# Fitting an antibody to a helix and strand on a DUF2249 protein

The site on this DUF2249 domain-containing protein from Nitrososphaerota posed a mixed chemical problem. Greasy side chains lay close to charges of both signs, across a helix and a neighbouring strand. An antibody had to cover the nonpolar surface while offering partners to any polar groups it took away from water.

Target sequence: MRIVTKESSDILSELKRLVGAYGEILEEYGGFAIKIIDERKFPWPDVCQLLLRLNHEVWIERRGDGLYMVSKPVSD

Starting antibody Fv: VH: DVQLQESGPGLVKPSQSLSLTCTVTGYSVTSYSLSNWIRQFPGNELEWMGYINDFGNTRYNPSLKSRISITRDTSKNQFFLQLNPVTTEDTATYYCARFDIPELYFEYWGQGTLVTVSA VL: DIKMTQSPSLMSASPGEKVTMTCSASSSVRFYYWYQQKPRSSPKPWIYLISNLASGVPARFSGSGSGTSYSLTISSMEAEDAATYYCQQWYRNRFTFGAGTKLEIK

Computed backbone of the complex, before any changes:
């Protein structure tokens, strides 16, 4: 079991570093909504790896203003 | 290098429990991966059953949720499938497989073990 | 949940022919994969994240697609390419496989 509460701000910083100018990050319901600005340069594996290690569900959805990678904590 | 090997009984009676073990070498079940069970029916259809991640959290196929349990023993580098109760429709080849978090695909599969559910 | 449709279920091709098989989903996803399986063997990763070839996969294979429709193409069929090919997608940490396309050599 990994404790992630202390590292929440570190995780957002790491997400910002990975995504750079190729996406825009919003926090939603304990997870993230990442607008994808440049699909070809967006670091799909690195972002997914980080979000999966947080035990988040990860998916892609199209919203009115573009394409998003969305994550939220797995709930069961 | 990396190897997964399934083990367990090849014949199980209906209404009983199916229990399988995946023994892992070449990486730790606690490192950067999802440890999965996937089965293949006699008609060759593949069904993902569920995983246990590198922190011990699980996720299951909703079709199996009431019957499935995936656990692990990190000291033996093993993870386990329990499916209870079984019917003849659970006859399949069962694979354990590693979903590699850095690569994001099922890179390593065991050889598979056939489990027949029959009276 | 996302349903996957893989077509055709069975096809054959002569050596040298171009082969294309398709996989579609009920909604747009990004995480598309292909696996090759030969008789009495476990599936092998073949194409990952739509278009990347797994290690050891011949360059005559390619993957493409967008939105809800994805394909695997063999530019020139060879006898060793006869196998069953499964597409697979990942959505909300759940994995779904297509029913498979069995490719035979003529």
């Amino acid at each position: 079991m990994r404790i992630v509460t202390k590292e929440s701000s570190d995780i957002l910083s790491e997400l910002k570093r990975l995504v750079g100018a190729y996406g825009e990050i919003l926090e939603e319901y304990g997870g993230f909504a990442i607008k994808i600005i440049d699909e070809r340069k967006f670091p799909w594996p690195d972002v997914c790896q980080l979000l999966l290690r947080l035990n988040h569900e990860v998916w892609i959805e199209r919203r009115g203003d573009g394409l998003y990678m969305v994550s939220k904590p797995v709930s069961d | 290098d990396v190897q997964l090997q399934e083990s367990g009984p090849g014949l199980v009676k209906p209404s009983q429990s199916l229990s399988l073990t995946c023994t892992v070498t070449g990486y730790s079940v606690t490192s950067y991966s999802l440890s999965n069970w996937i089965r293949q029916f006699p008609g060759n259809e593949l069904e993902w059953m569920g995983y246990i991640n590198d922190f011990g959290n699980t996720r299951y196929n909703p079709s199996l949720k009431s019957r499935i349990s995936i656990t692990r023993d990190t000291s033996k580098n093993q993870f386990f499938l329990q499916l209870n109760p079984v019917t003849t429709e659970d006859t399949a080849t069962y694979y354990c497989a590693r979903f590699d978090i850095p690569e994001l695909y099922f890179e390593y599969w065991g050889q598979g073990t056939l489990v027949t559910v029959s009276a | 949940d996302i349903k996957m449709t893989q077509s055709p279920s069975l096809m054959s091709a002569s050596p040298g022919e171009k082969v294309t098989m398709t996989c579609s989903a009920s909604s747009s996803v990004r995480f598309y994969y292909w696996y090759q399986q030969k008789p009495r063997s476990s599936p092998k990763p073949w194409i990952y994240l739509i278009s990347n070839l797994a290690s050891g996969v011949p360059a005559r294979f390619s993957g493409s697609g967008s939105g809800t429709s994805y394909s695997l193409t063999i530019s020139s069929m060879e006898a060793e390419d006869a196998a069953t090919y499964y597409c697979q997608q990942w959505y909300r940490n759940r994995f779904t496989f297509g029913a498979g396309t069995k490719l035979e050599i003529k």

Every structure and binding effect described here was predicted by computation, not measured. H: and L: mark the antibody's heavy and light chains, target residues have no prefix, and numbering is sequential along each chain.

In the starting model, heavy-chain loops met the target helix around Gln49 and Arg53, while CDR-L3 ran beside the strand around Glu57. Each round changed the running best, initially this design, and was compared with it.

## Round 1: H:Ile101 to Met, L:Trp90 to Met, L:Asn93 to Tyr

These three CDR3 changes weakened predicted binding. H:Ile101 had rested against Gln49, L:Trp90 had covered Cys48, Leu52 and Val58, and L:Asn93 had hydrogen-bonded to the backbone of His56 and Val58. The variant could not be placed reliably. Losing a broad ring or a compact amide might have hurt, but the effects were inseparable.

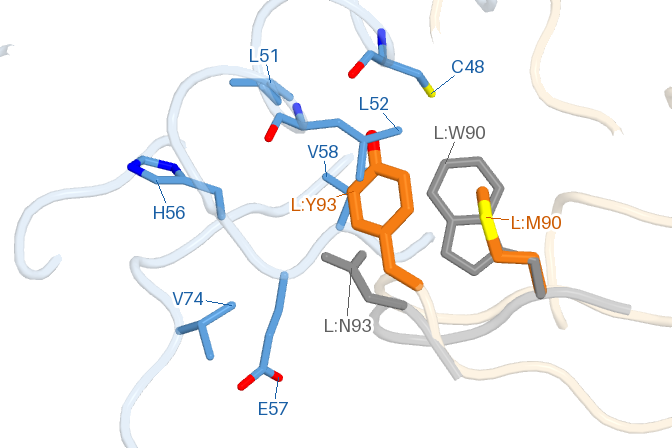
L:Asn93 to Tyr and L:Trp90 to Met, overlaid on the earlier pose near Leu52, His56 and Val58, with old side chains gray, new ones orange and target residues blue. In every panel, a dashed line is a polar contact in that particular model; the discussion ignores those that don't recur across predictions.

## Round 2: L:Arg92 to Phe

The calculation disfavored this change. In CDR-L3, L:Arg92 had formed a salt bridge with Glu57, leaned on Trp59 and made a backbone hydrogen bond with Val58. Phe left the pose uncertain. Removing the positive charge near Lys72 might have eased repulsion, but the salt bridge apparently mattered more.

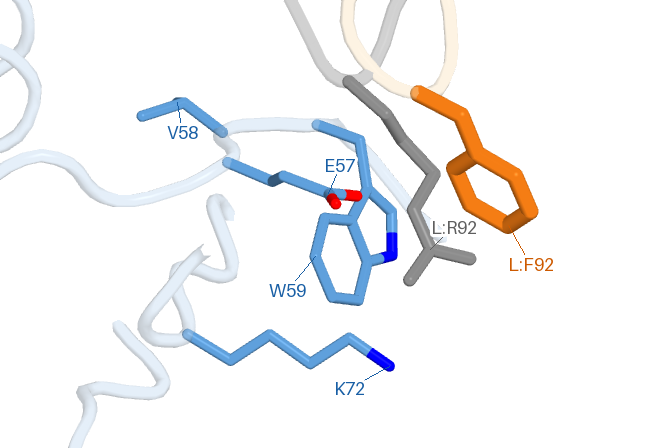
L:Arg92 to Phe beside Glu57, Trp59 and Lys72.

## Round 3: L:Trp90 to Phe, L:Arg92 to Tyr

This pair was predicted to diminish binding, and no dependable pose emerged. Phe offered less surface than Trp for the patch around Leu52, while Tyr could not replace Arg's charge opposite Glu57. Either loss could have been responsible.

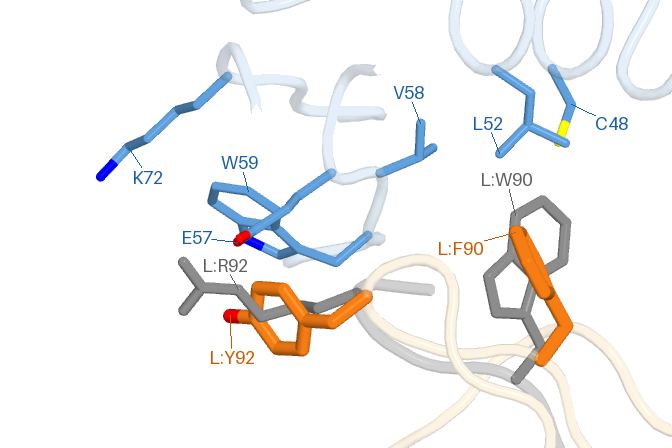
L:Arg92 to Tyr and L:Trp90 to Phe near Cys48, Leu52 and Glu57.

## Round 4: H:Tyr32 to Phe, H:Arg59 to Asn

The variant was inferior by the score. H:Tyr32 in CDR-H1 had lain against Arg53, and H:Arg59 in CDR-H2 had made another salt bridge to Glu57. The new pose was unresolved. Phe kept the ring whereas Asn lost both charge and reach, making position 59 the likelier cause, though neither was isolated.

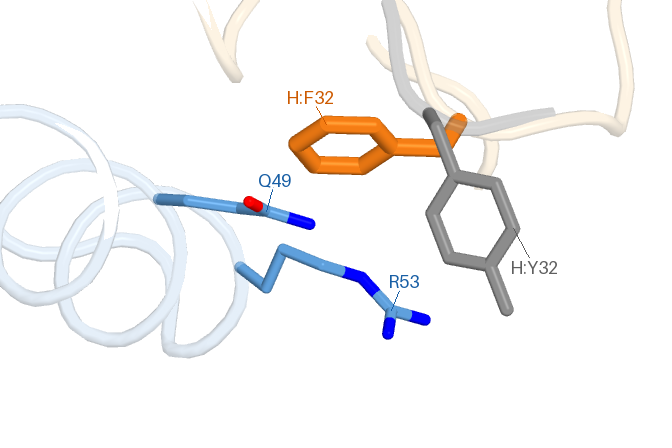
H:Tyr32 to Phe, overlaid on the earlier pose near Gln49 and Arg53.

## Round 5: H:Leu104 to Asp, L:Asn93 to Thr

Predicted binding was weaker with these changes, and the model settled on no trustworthy arrangement. H:Leu104 in CDR-H3 had touched Pro45 and Cys48, poor neighbours for a carboxylate. Thr, shorter than Asn, may also have missed the strand's backbone.

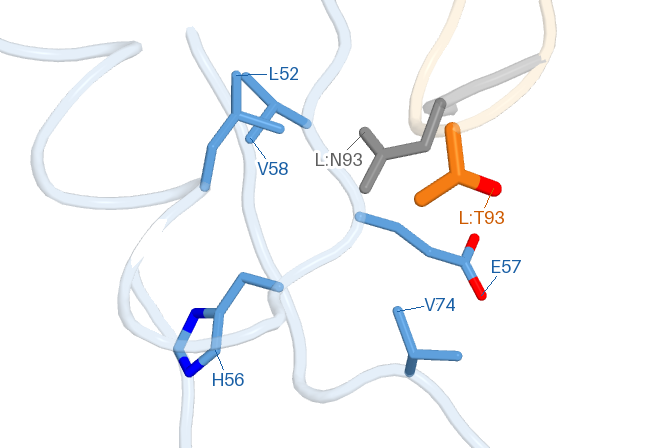
L:Asn93 to Thr, overlaid on the earlier pose near His56, Glu57 and Val58.

## Round 6: H:Ile101 to Asn, L:Trp90 to Tyr, L:Arg92 to His

Together these were disfavored by the calculation. Asn replaced the hydrocarbon against Gln49, Tyr shrank the ring over Leu52, and the mostly neutral His was a doubtful partner for Glu57. Without a credible pose, blame could not be divided.

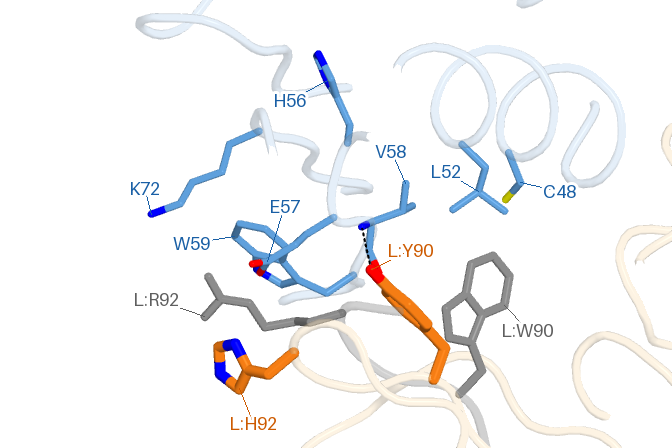
L:Arg92 to His and L:Trp90 to Tyr near Leu52, Glu57 and Trp59.

## Round 7: H:Tyr32 to His, L:Asn93 to Asp

The prediction was for weaker binding, with the antibody's placement unclear. His put a smaller, more polar ring where Tyr had met Arg53. Asp kept Asn's shape but lacked its hydrogen-bond donor and brought negative charge toward Glu57, a plausible double penalty.

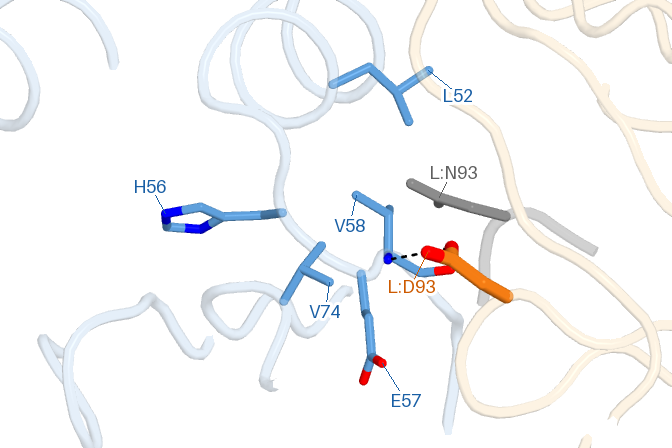
L:Asn93 to Asp beside His56, Glu57 and Val58.

## Round 8: L:Arg92 to Ile

Ile at this position was inferior by the score and gave no reliable complex. Like Phe, it could in principle keep the backbone bond to Val58 but could not pair with Glu57. Both single changes suggested that nonpolar contact was no substitute for Arg's long, charged side chain.

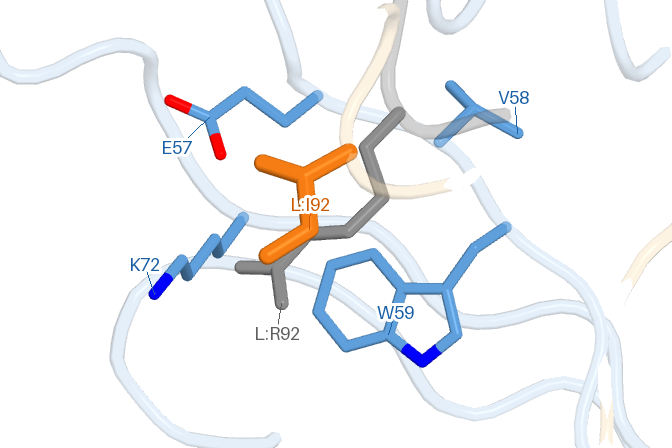
L:Arg92 to Ile near Glu57, Val58 and Trp59.

## Round 9: H:Tyr105 to Arg, L:Tyr91 to Asn

This pair was predicted to boost binding and became the running best. Position 105 in CDR-H3 had no persistent target contact before or after. In CDR-L3, L:Tyr91 had rested on Trp59, whereas Asn only grazed Val58 and Trp59. Elsewhere, H:Arg59 gained a salt bridge to Asp76. The loops may have settled differently, but neither change could be credited alone.

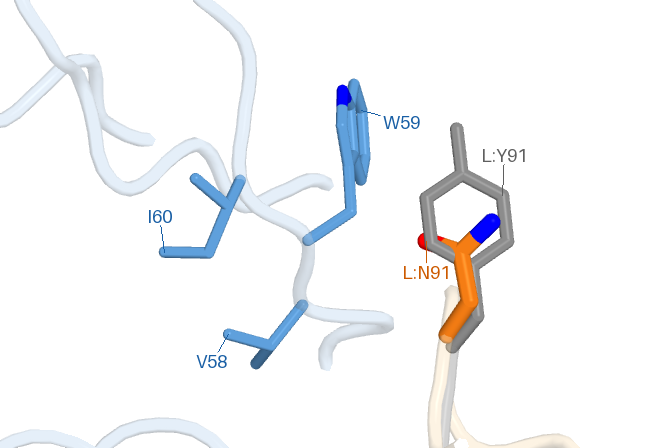
L:Tyr91 to Asn near Val58, Trp59 and Ile60.

## Round 10: H:Arg59 to Ala, L:Trp90 to Arg

Predicted binding became far weaker, and the pose was no longer dependable. Ala removed H:Arg59's salt bridges to Glu57 and Asp76 and its contact with Val74. Arg at light-chain position 90 put a charge where Trp had covered Cys48 and Leu52. Both looked chemically costly.

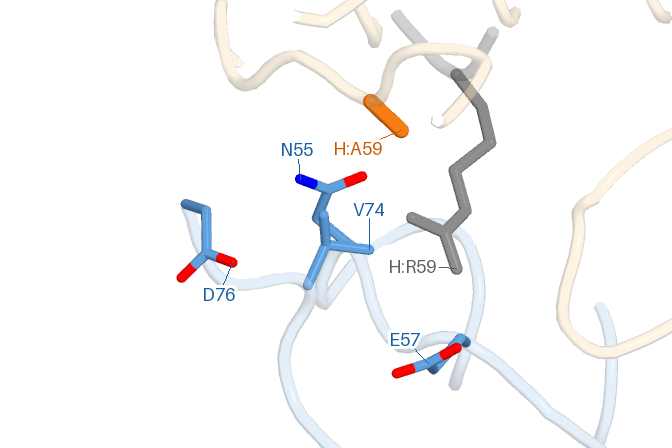
H:Arg59 to Ala near Glu57, Val74 and Asp76.

## Round 11: H:Asp54 to Phe, H:Leu104 to Val

The calculation strongly disfavored the pair and found no convincing pose. H:Asp54 in CDR-H2, initially paired with Arg53, had no lasting target contact in the running best. H:Leu104 had reached Trp44, Pro45 and Cys48. Val may have been too short, or the bulky Phe may have disturbed its loop.

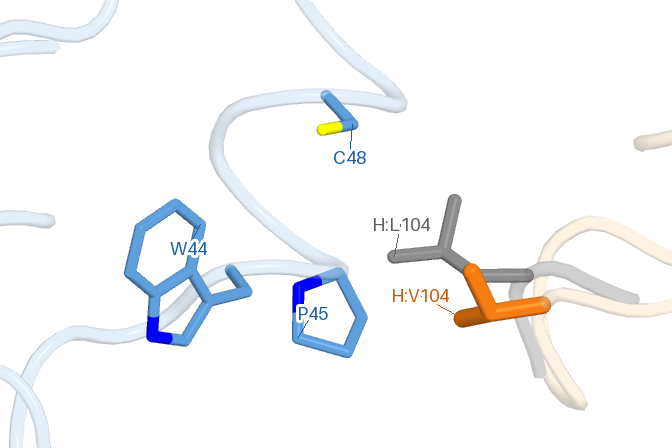
H:Leu104 to Val, overlaid on the earlier pose near Trp44, Pro45 and Cys48.

## Round 12: H:Ser35 to Trp

Predicted binding was essentially unchanged, so the running best stayed. Neither Ser nor Trp at this CDR-H1 position engaged the target consistently, so the extra bulk offered no evident benefit.

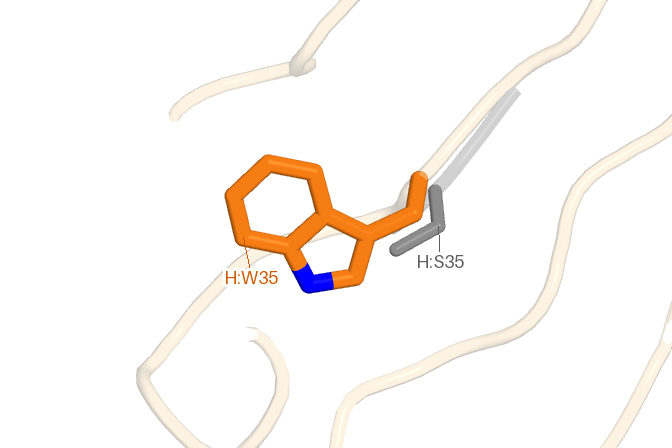
H:Ser35 to Trp, with no target residue close enough to draw.

## Round 13: L:Trp90 to Tyr

On its own, this change was predicted to diminish binding sharply. Trp had spanned Cys48 and Leu52, and Tyr yielded no reliable placement. With Met, Phe and Arg also present in disfavored variants, the inference was that this patch suited the size and shape of Trp's double ring.

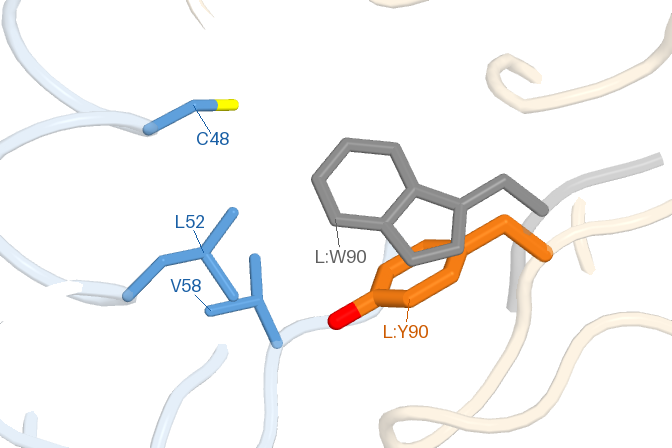
L:Trp90 to Tyr near Cys48, Leu52 and Val58.

## Round 14: H:Tyr32 to Phe, H:Ile101 to Leu, H:Leu104 to Ile

The trio was about level by the score and was not kept. Phe retained Gln49 and Arg53 and added Leu52, while Leu at 101 preserved contact with Gln49 and Leu52. Ile at 104 held Pro45 and Cys48 but lost Trp44, and the H:Arg59 bridge to Asp76 disappeared. Similar side chains seemed acceptable along the helix, which pointed further toward H:Arg59 as the trouble in round 4.

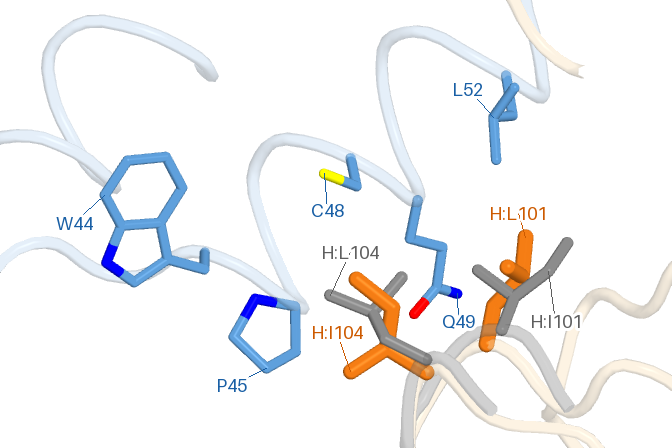
H:Leu104 to Ile and H:Ile101 to Leu near Trp44, Pro45, Gln49 and Leu52.

## Round 15: L:Arg92 to His, L:Asn93 to Leu

This variant was far inferior by the score, with no trustworthy pose. His gave up the Arg that paired with Glu57, and Leu had no side-chain group to hydrogen-bond with the backbone of His56 and Val58. Together they probably undid the polar grip on the strand.

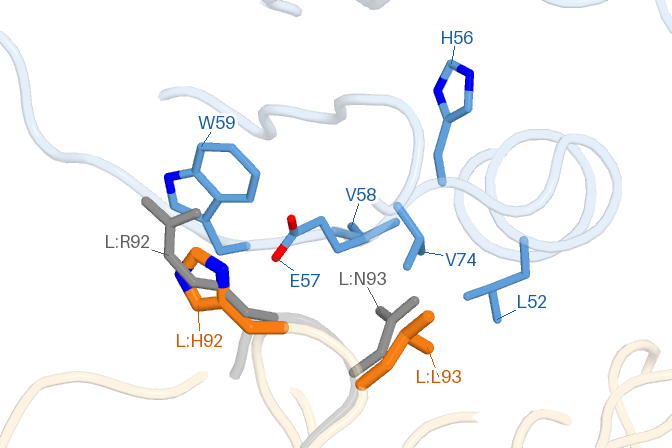
L:Arg92 to His and L:Asn93 to Leu beside His56, Glu57 and Val58.

## Round 16: H:Phe55 to Asp, H:Gly56 to Glu, L:Arg94 to Ile

Predicted binding was stronger, and all three changes entered the running best. In CDR-H2, H:Phe55 had simply lain against Arg53, whereas Asp formed a salt bridge with it. Heavy-chain position 56 and CDR-L3 position 94 had no regular target contact in either form. H:Tyr32 gained Leu52, and H:Arg59 lost its Asp76 bridge. The new charge pair was the most direct explanation, although it was not tested alone.

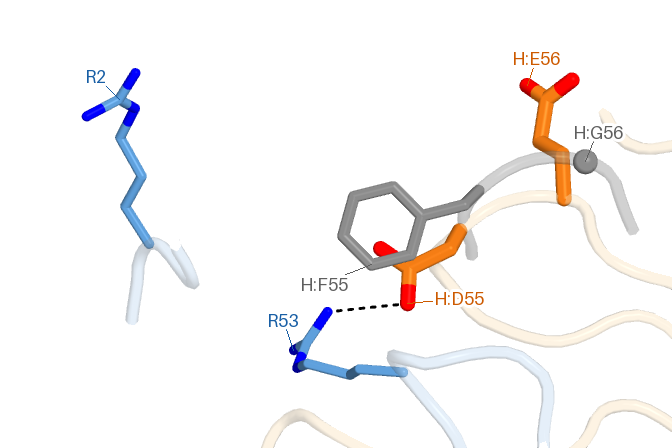
H:Phe55 to Asp and H:Gly56 to Glu, with target residues Arg2 and Arg53.

## Round 17: L:Tyr32 to Phe

The calculation favored this change, and it was carried forward. It removed a hydroxyl from CDR-L1, but neither ring made sustained contact with the target, so the contacts did not explain the gain.

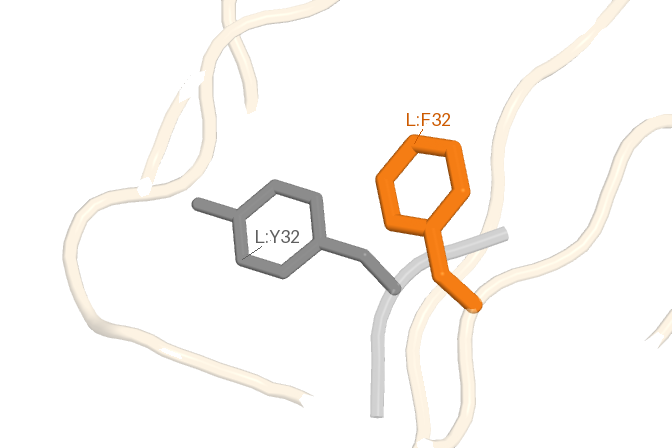
L:Tyr32 to Phe, with no target residue near enough to show.

## The final design and what the target wanted

The overall best combined the changes from rounds 9, 16 and 17. Its predicted binding was far stronger than the start's, and its interface was modelled with confidence.

Final antibody Fv: VH: DVQLQESGPGLVKPSQSLSLTCTVTGYSVTSYSLSNWIRQFPGNELEWMGYINDDENTRYNPSLKSRISITRDTSKNQFFLQLNPVTTEDTATYYCARFDIPELRFEYWGQGTLVTVSA VL: DIKMTQSPSLMSASPGEKVTMTCSASSSVRFFYWYQQKPRSSPKPWIYLISNLASGVPARFSGSGSGTSYSLTISSMEAEDAATYYCQQWNRNIFTFGAGTKLEIK

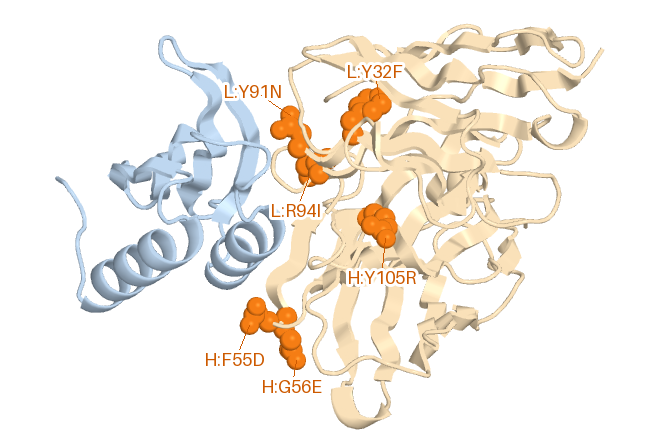
The whole final complex, with the target pale blue, the antibody pale orange and side chains that differ from the start as orange spheres.

Along the strand, the predictions favored polar partners: L:Arg92 and H:Arg59 opposite Glu57, and the amide of L:Asn93 against the backbone of His56 and Val58. Only L:Arg92 among these was changed alone, so its case was the firmest. The bridge to Asp76 appeared dispensable.

Along the helix, they favored L:Trp90 over Leu52, Tyr or Phe at heavy-chain position 32, and Leu or Ile at heavy-chain positions 101 and 104. L:Phe31 also covered Trp44, Cys48, Ile60 and Met69, though it was never varied. Arg53 appeared to suit an acidic partner, supplied by H:Asp55.

The predictions argued against shrinking L:Trp90, removing the positive charges facing Glu57, replacing the L:Asn93 amide, or putting charge against the greasy surface around Cys48. They favored keeping these anchors while varying the positions around them, including some that never steadily touched the target.